Designing a minibinder against xanthine-guanine phosphoribosyltransferase

The target is xanthine-guanine phosphoribosyltransferase: MSKKYIVTWDMLQIYARELAQKLLPVNQWKGIIAVSRGGLIPSALLARELNIRFVDTICVSSYDHNRLRDLKILKYAAGNSSQIIIVDDLVDTGGTGKIIRNLYPKAKFVTIFAKPMGKLLVDEYIIDIPQKVWIEQPWDMGVTYQSPLVRDL

The starting design is a 94-residue minibinder: MTEEEIEERVRRLFPGLYRLIVRVLTRARRSGRLSESDYQFLRGVFLRTIAEAPVYSPEAFRLELAATYRYMRKAGVTEEEAADLIDGVGAVYN

Predicted complex (target, then binder):
């Protein structure tokens, strides 16, 4: 059985509050951009802690094409500004992080978790995770893993 | 469950632990070491953790307690206070 780092809803709330403390004072920020989907819930928690009402998204997906993994941007967000926080749940191998840094070089890029291959691409994170450890996010779990209603074909 | 239902369940099933949590966190708040916001936050986390203990896997419970300890120490709860709370809540799982 592979190694897992299990994240509960309360753990996520704790880490989001810690991240918010690193982003004070709040008056330097005009908004949050969530990296969809992983950044959506961390962004909502962060926005609440910081009382920031402007929250937008950048939608990134991955898919296998001829057995290659490609990252595709489905929706961009305006916000290459030093007053913008871009939020994802983790940076792993750094694919998404490199895209974010290229498109939004002035923005503050933050995550809850960072793995070694990607952590130099974020400005702030809370928890170091070893590269080969799987993070089980609370939104994927009930008592055990819950398959989505609509599965990939 | 509502927050009120969670609190009543914990108070009924674990009255000594409930009093320990409130007593320790209230002392930290009154001494100025713990903000009112962090008092309410930590109190909520502990009550939910206790009420939901049967749903946790052992590893998830351990990791949540570790995250709570880490936050308490940053928020101004002393090492001795934090250890007492973690030990008390940990005993609920066993």
């Amino acid at each position: 059985m592979s190694k897992k780092y299990i994240v509960t809803w309360d753990m996520l709330q704790i880490y989001a509050r810690e991240l918010a403390q690193k982003l004070l004072p709040v008056n330097q920020w005009k908004g949050i951009i969530a990296v969809s989907r992983g950044g959506l819930i961390p962004s909502a928690l962060l926005a609440r802690e910081l009382n920031i009402r402007f929250v937008d998204t950048i939608c990134v997906s991955s898919y296998d094409h001829n057995r290659l993994r490609d990252l595709k941007i489905l929706k961009y967000a305006a916000g290459n500004s030093s007053q913008i926080i871009i939020v994802d749940d983790l940076v792993d191998t750094g694919g998404t992080g490199k895209i974010i840094r290229n498109l939004y070089p002035k923005a503050k890029f933050v995550t809850i978790f960072a793995k070694p291959m990607g952590k130099l691409l974020v400005d702030e994170y809370i928890i170091d995770i070893p590269q080969k450890v799987w993070i089980e996010q609370p939104w994927d779990m009930g008592v055990t893993y819950q398959s989505p209603l609509v599965r990939d074909l | 469950m509502t927050e009120e239902e969670i609190e009543e369940r914990v108070r009924r099933l674990f009255p000594g632990l409930y009093r320990l949590i409130v007593r320790v966190l209230t002392r930290a708040r009154r001494s100025g070491r713990l903000s009112e916001s962090d008092y309410q936050f930590l109190r909520g986390v502990f009550l939910r953790t206790i009420a939901e203990a049967p749903v946790y896997s052992p590893e998830a419970f351990r990791l949540e307690l570790a995250a709570t300890y880490r936050y308490m120490r940053k928020a101004g709860v002393t090492e001795e206070e934090a250890a007492d709370l973690i030990d008390g809540v940990g005993a609920v799982y066993n």

The site centres on a target helix running from Asp10 to Gln21, together with Tyr5 and Ile6 on a strand, Thr8 in the connecting loop, and a second loop around Ile126. The target's Met11, Ile14 and Tyr15 offer a hydrophobic surface among the charges of Asp10, Arg17 and Glu18. The binder meets it mainly with helices 3 and 4.

All structures and outcomes here are computed predictions, untested by experiment. Each design is made from, and compared with, the best one so far, which I call the template.

Following T2S/L63N, the target is predicted to be bound far better than by the starting design. Binder residue 2 sits in a loop with no lasting target contact. On helix 4, Leu63 lies against the target's Tyr5, Ile6 and Met11; Asn63 still touches Tyr5 and Met11 but hydrogen-bonds to the Ile6 backbone. The binder's Arg70 also picks up target Ile127. Satisfying a backbone group on the strand is the likeliest source of the gain, although the replacements are not separated. This design becomes the template.

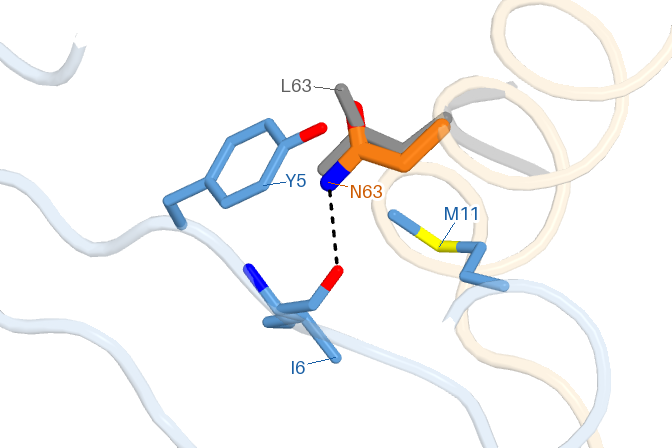
L63N beside target Tyr5, Ile6 and Met11, with the old side chain gray, the new one orange and target residues blue. The close-ups each come from a single predicted structure, whose polar contacts are dashed; the text goes by what most predictions agree on, which may be fewer bonds.

The predicted binding outcome for F41D/E59L, set against the template, is a large loss. Phe41, on binder helix 3, covers target Gln13, Ile14 and Arg17, while Glu59 on helix 4 only grazes target Ile6. The variant cannot be placed reliably, so its contacts are unknown. I suspect that a short carboxylate, costly to bury, cannot stand in for the ring.

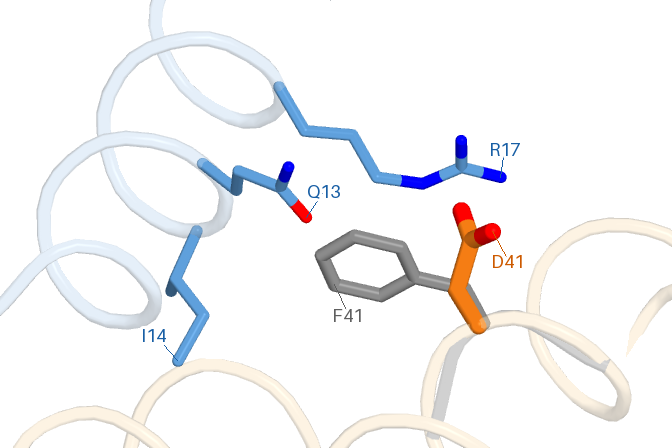
F41D laid onto the template's pose, with target Gln13, Ile14 and Arg17.

Where S2T/E64S is made, the computed affinity is about preserved. Binder residue 2 remains out of contact. On helix 4, Ser64 keeps the hydrogen bond that Glu64 makes to target Thr8, giving up the packing against Thr8, Asp10 and Met11 but also removing a negative charge near Asp10. The binder's Thr49 gains a hydrogen bond to target Asp10, and its Asn63 leaves target Tyr5. These changes may cancel, and the template stays.

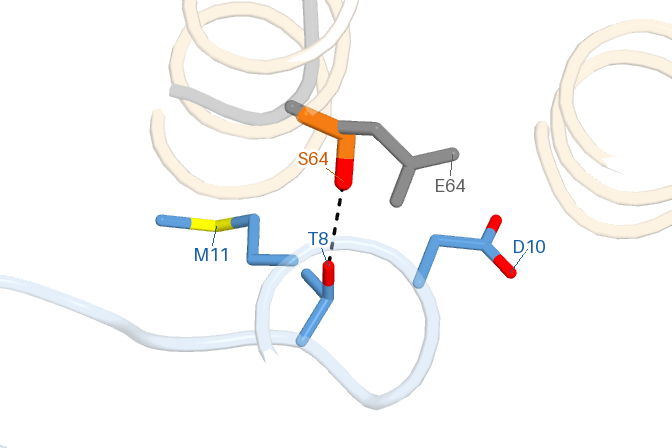
E64S with target Thr8, Asp10 and Met11.

What V45F/T49H does to modelled binding is reduce it sharply. Both positions lie on binder helix 3. Val45 rests on target Ile14, and Phe45 extends to Asp10 as well; residue 49 only brushes Asp10 in either form. The binder's Tyr56 gains a hydrogen bond to that aspartate, and its Glu52 is no longer close to it. These contacts do not explain the loss, though the ring may be too bulky for the valine's place.

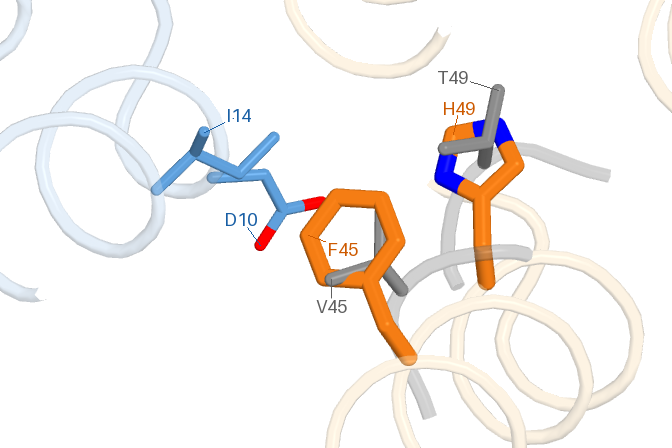
V45F and T49H with target Asp10 and Ile14.

S57W/N63F, applied to the template, is predicted to yield a looser binder. In a binder loop, Ser57 hardly reaches target Ile6, whereas Trp57 lies against Ile6, Met141 and Val143 and bonds to the Val143 backbone. Phe63 touches target Tyr5, Ile6 and Met11, as leucine did, without asparagine's backbone hydrogen bond. Binder Ala67 gains target Met11, and binder Phe41 loses target Gln13. The added surface apparently fails to repay what is lost, plausibly the bond to the strand.

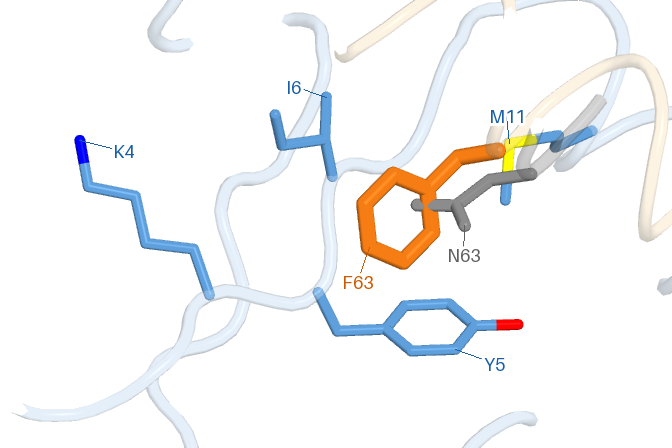
N63F with target Lys4, Tyr5, Ile6 and Met11.

Following R43Y/R62Q, the binder is expected to hold the target more tightly. Neither position 43 on helix 3 nor position 62 on helix 4 makes a persistent target contact before or after, so the interface offers no explanation. Removing two positive charges could affect the binder's own fold or its overall electrostatics, but that is conjecture. Both replacements pass into the template.

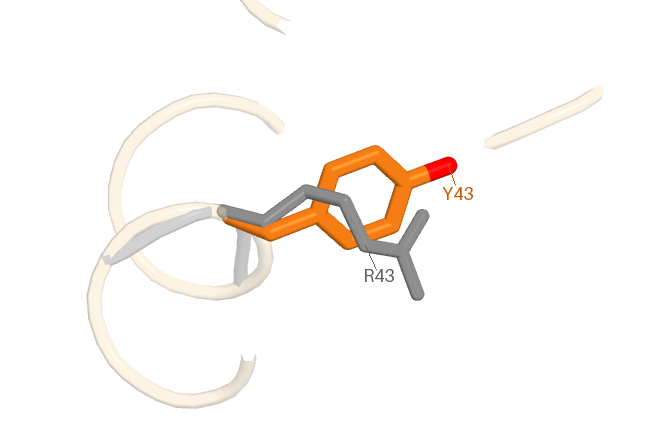
R43Y, with no target residue near enough to be drawn.

With D38N/T68I, the target is predicted to be bound about as well as by the template. On binder helix 3, the salt bridge from Asp38 to target Arg17 becomes a hydrogen bond from Asn38. Residue 68, on helix 4, just skims target Ile14 as either threonine or isoleucine. A neutral polar partner for Arg17 seems adequate here, but neither replacement is kept.

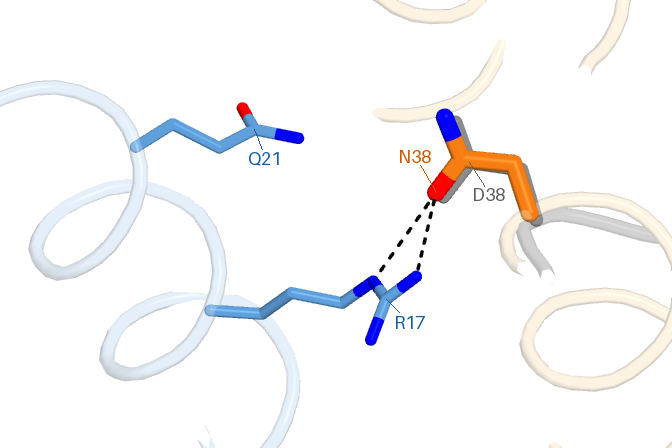
D38N with target Arg17 and Gln21.

For F41Y/R48L, the computed outcome is a heavy loss of binding. On helix 3, the template has Phe41 over target Gln13, Ile14 and Arg17, and Arg48 in a salt bridge with target Asp10. No trustworthy arrangement emerges for the variant. Leucine cannot make that bridge, and tyrosine's hydroxyl may be awkward to accommodate; either or both could be responsible.

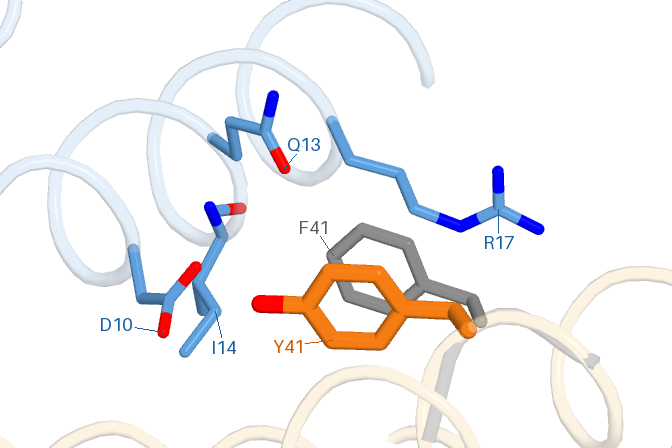
F41Y laid onto the template's pose, with target Asp10, Gln13, Ile14 and Arg17.

Where S37Q/V45K is made, predicted affinity falls steeply. On binder helix 3, Ser37 hydrogen-bonds to target Arg17, which Gln37 scarcely contacts. Lys45 retains valine's contact with target Ile14 and adds packing and a salt bridge with Asp10, plus a hydrogen bond to Gln13. That looks attractive, but it brings a long, charged side chain onto a hydrophobic spot. Together with the Phe45 design, it suggests that this position suits something small and nonpolar.

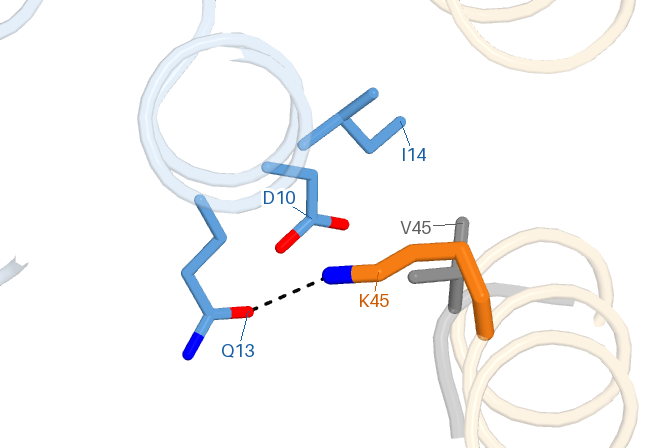
V45K with target Asp10, Gln13 and Ile14.

The effect of F41E/Y56N on modelled binding is to reduce it greatly. The binder gives up the Phe41 ring on the target helix and the Tyr56 ring, which leans from a loop onto target Thr8. The resulting complex is too uncertain to read contacts from. As with Asp41, an acid seems a poor cover for target Ile14, though the loop replacement may contribute.

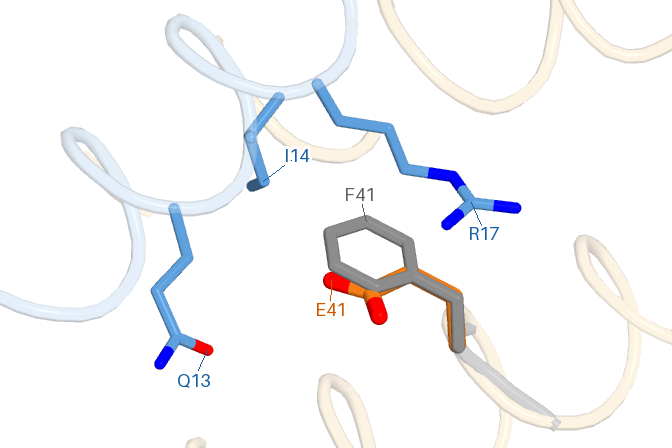
F41E laid onto the template's pose, with target Gln13, Ile14 and Arg17.

L20R/E64K yields what is predicted to be a weaker binder. Position 20, on binder helix 2, has no stable target contact in either form. Lys64 still lies against target Asp10 and Met11 and turns the charge repulsion with Asp10 into a salt bridge, but loses the hydrogen bond to Thr8. Binder Arg70 also stops packing against target Glu18. The Thr8 bond may matter more than charge pairing, or Arg20 may disturb the binder's fold.

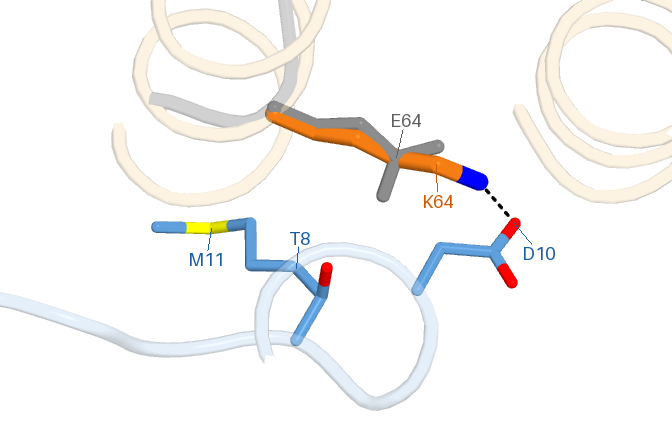
E64K with target Thr8, Asp10 and Met11.

Following S37A/F41L, the binder is expected to bind about as tightly as the template. Ala37 bonds to target Arg17 through its backbone, and Leu41 keeps target Gln13 and Arg17 while losing Ile14. Binder Val45 gains target Asp10, binder Tyr56 leaves target Thr8, and binder Arg70 loses its packing on target Glu18 and its bond to the Ile126 backbone. A hydrophobic residue at 41 thus seems able to serve without being aromatic. The template is unchanged.

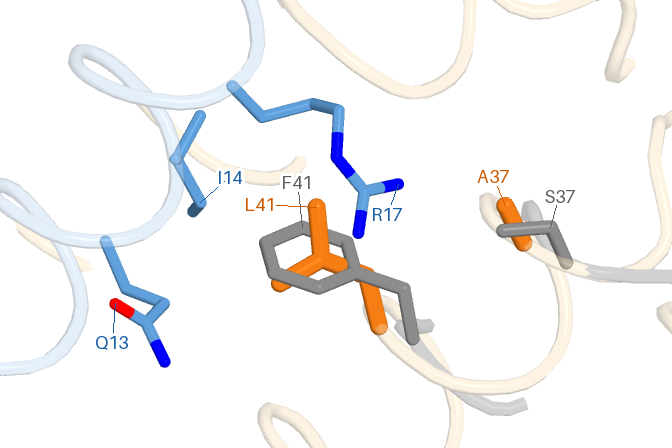
F41L and S37A with target Gln13, Ile14 and Arg17.

After E64R/G90I, the target is predicted to be bound far worse than by the template. Like lysine, Arg64 forms a salt bridge with target Asp10 and forfeits the hydrogen bond to Thr8, though it touches Thr8, Asp10 and Met11. Packing on target Glu18 shifts from binder Arg70 to Lys74, and binder Tyr71 settles against target Gln21. The Thr8 bond is again a suspect, but Ile90 on helix 5, which like the glycine stays off the target, could strain the fold.

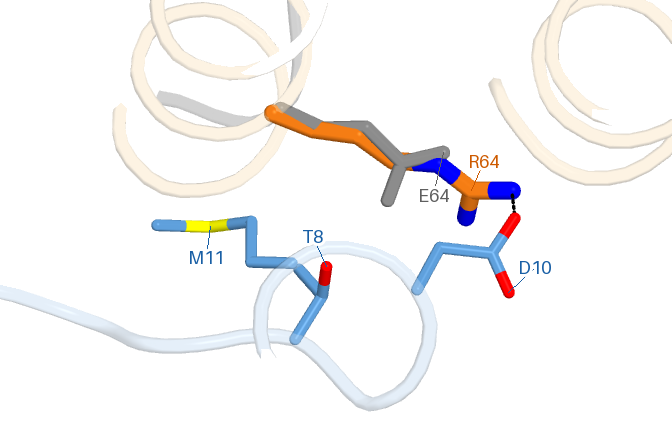
E64R with target Thr8, Asp10 and Met11.

The computed binding outcome for N63F/E64Q, relative to the template, is a loss. Gln64 keeps the hydrogen bond to target Thr8 and removes the repulsion with Asp10, exchanging glutamate's packing for a bond to the Met11 backbone. Phe63 again trades the bond to the target's Ile6 backbone for packing. Binder Ala67 gains target Met11, while binder Arg70 packs no longer on target Glu18. Both designs carrying Phe63 fall short, which points toward that replacement without isolating it.

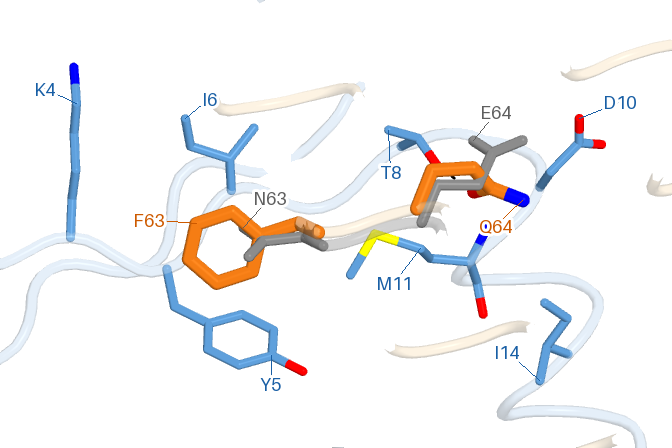
E64Q and N63F with target residues including Tyr5, Ile6, Thr8, Asp10 and Met11.

Where R48H/R70M is made, modelled affinity drops a long way. His48 touches and hydrogen-bonds to target Asp10, but the salt bridge is gone. On helix 4, Arg70 pairs with target Glu18, lies against it and Ile127, and bonds to the Ile126 backbone; Met70 sustains none of this. Binder Phe41 also loses target Gln13. The arginines probably help anchor the binder at the target's acids, though their shares cannot be separated.

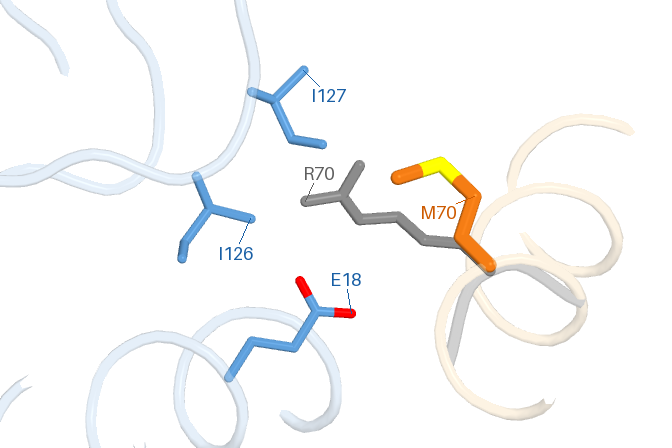
R70M with target Glu18, Ile126 and Ile127.

What N63Q/Y71F does to predicted binding is weaken it severely. Gln63 retains the bond to the target's Ile6 backbone, with its packing shifted from Tyr5 to Ile6. On helix 4, Phe71 covers target Ile14, Arg17 and Glu18 as Tyr71 does, but lacks the hydrogen bonds to Arg17 and Gln21. Binder Arg70 loses its packing on target Glu18 and Ile127. The missing hydroxyl is a plausible cause, and the longer glutamine may also displace helix 4.

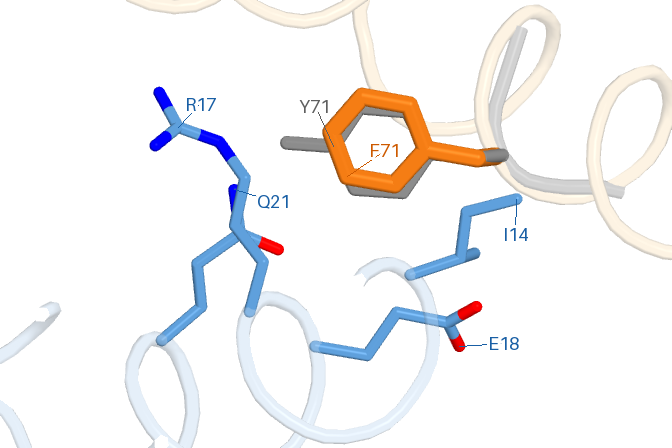
Y71F with target Ile14, Arg17, Glu18 and Gln21.

The best design overall carries T2S/R43Y/R62Q/L63N, has a confidently modelled interface, and is predicted to bind far better than the start: MSEEEIEERVRRLFPGLYRLIVRVLTRARRSGRLSESDYQFLYGVFLRTIAEAPVYSPEAFQNELAATYRYMRKAGVTEEEAADLIDGVGAVYN

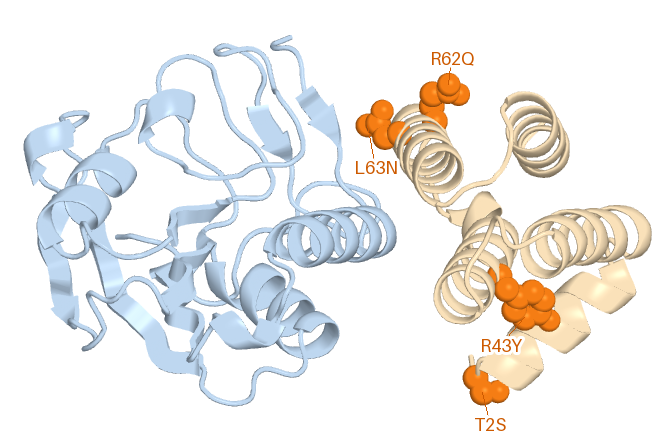
The final complex, with the target pale blue, the binder pale orange and the side chains that differ from the start as orange spheres.

Because the replacements come in pairs, preferences at single positions are inferences. The predictions favor a hydrophobic centre over the target helix around Ile14: phenylalanine or leucine at binder position 41, a compact valine at 45, and tyrosine at 71, whose hydroxyl can also engage target Arg17 and Gln21. Around it they favor binder Arg48 opposite target Asp10, and binder Arg70 linking target Glu18 to the Ile126 loop. Toward the target's strand they favor precise hydrogen bonds, from asparagine at binder position 63 to the Ile6 backbone and from glutamate or serine at 64 to Thr8. Binder positions 37 and 38 tolerate alanine and asparagine respectively, and the Tyr43/Gln62 pair helps for reasons the contacts do not show.

The predictions disfavor acids at binder position 41, bulky or charged residues at 45, phenylalanine at 63, long positive side chains at 64, and removal of the polar ends of residues 48, 70 and 71. On this target, a new salt bridge or a larger contact surface is not by itself a sign of tighter predicted binding.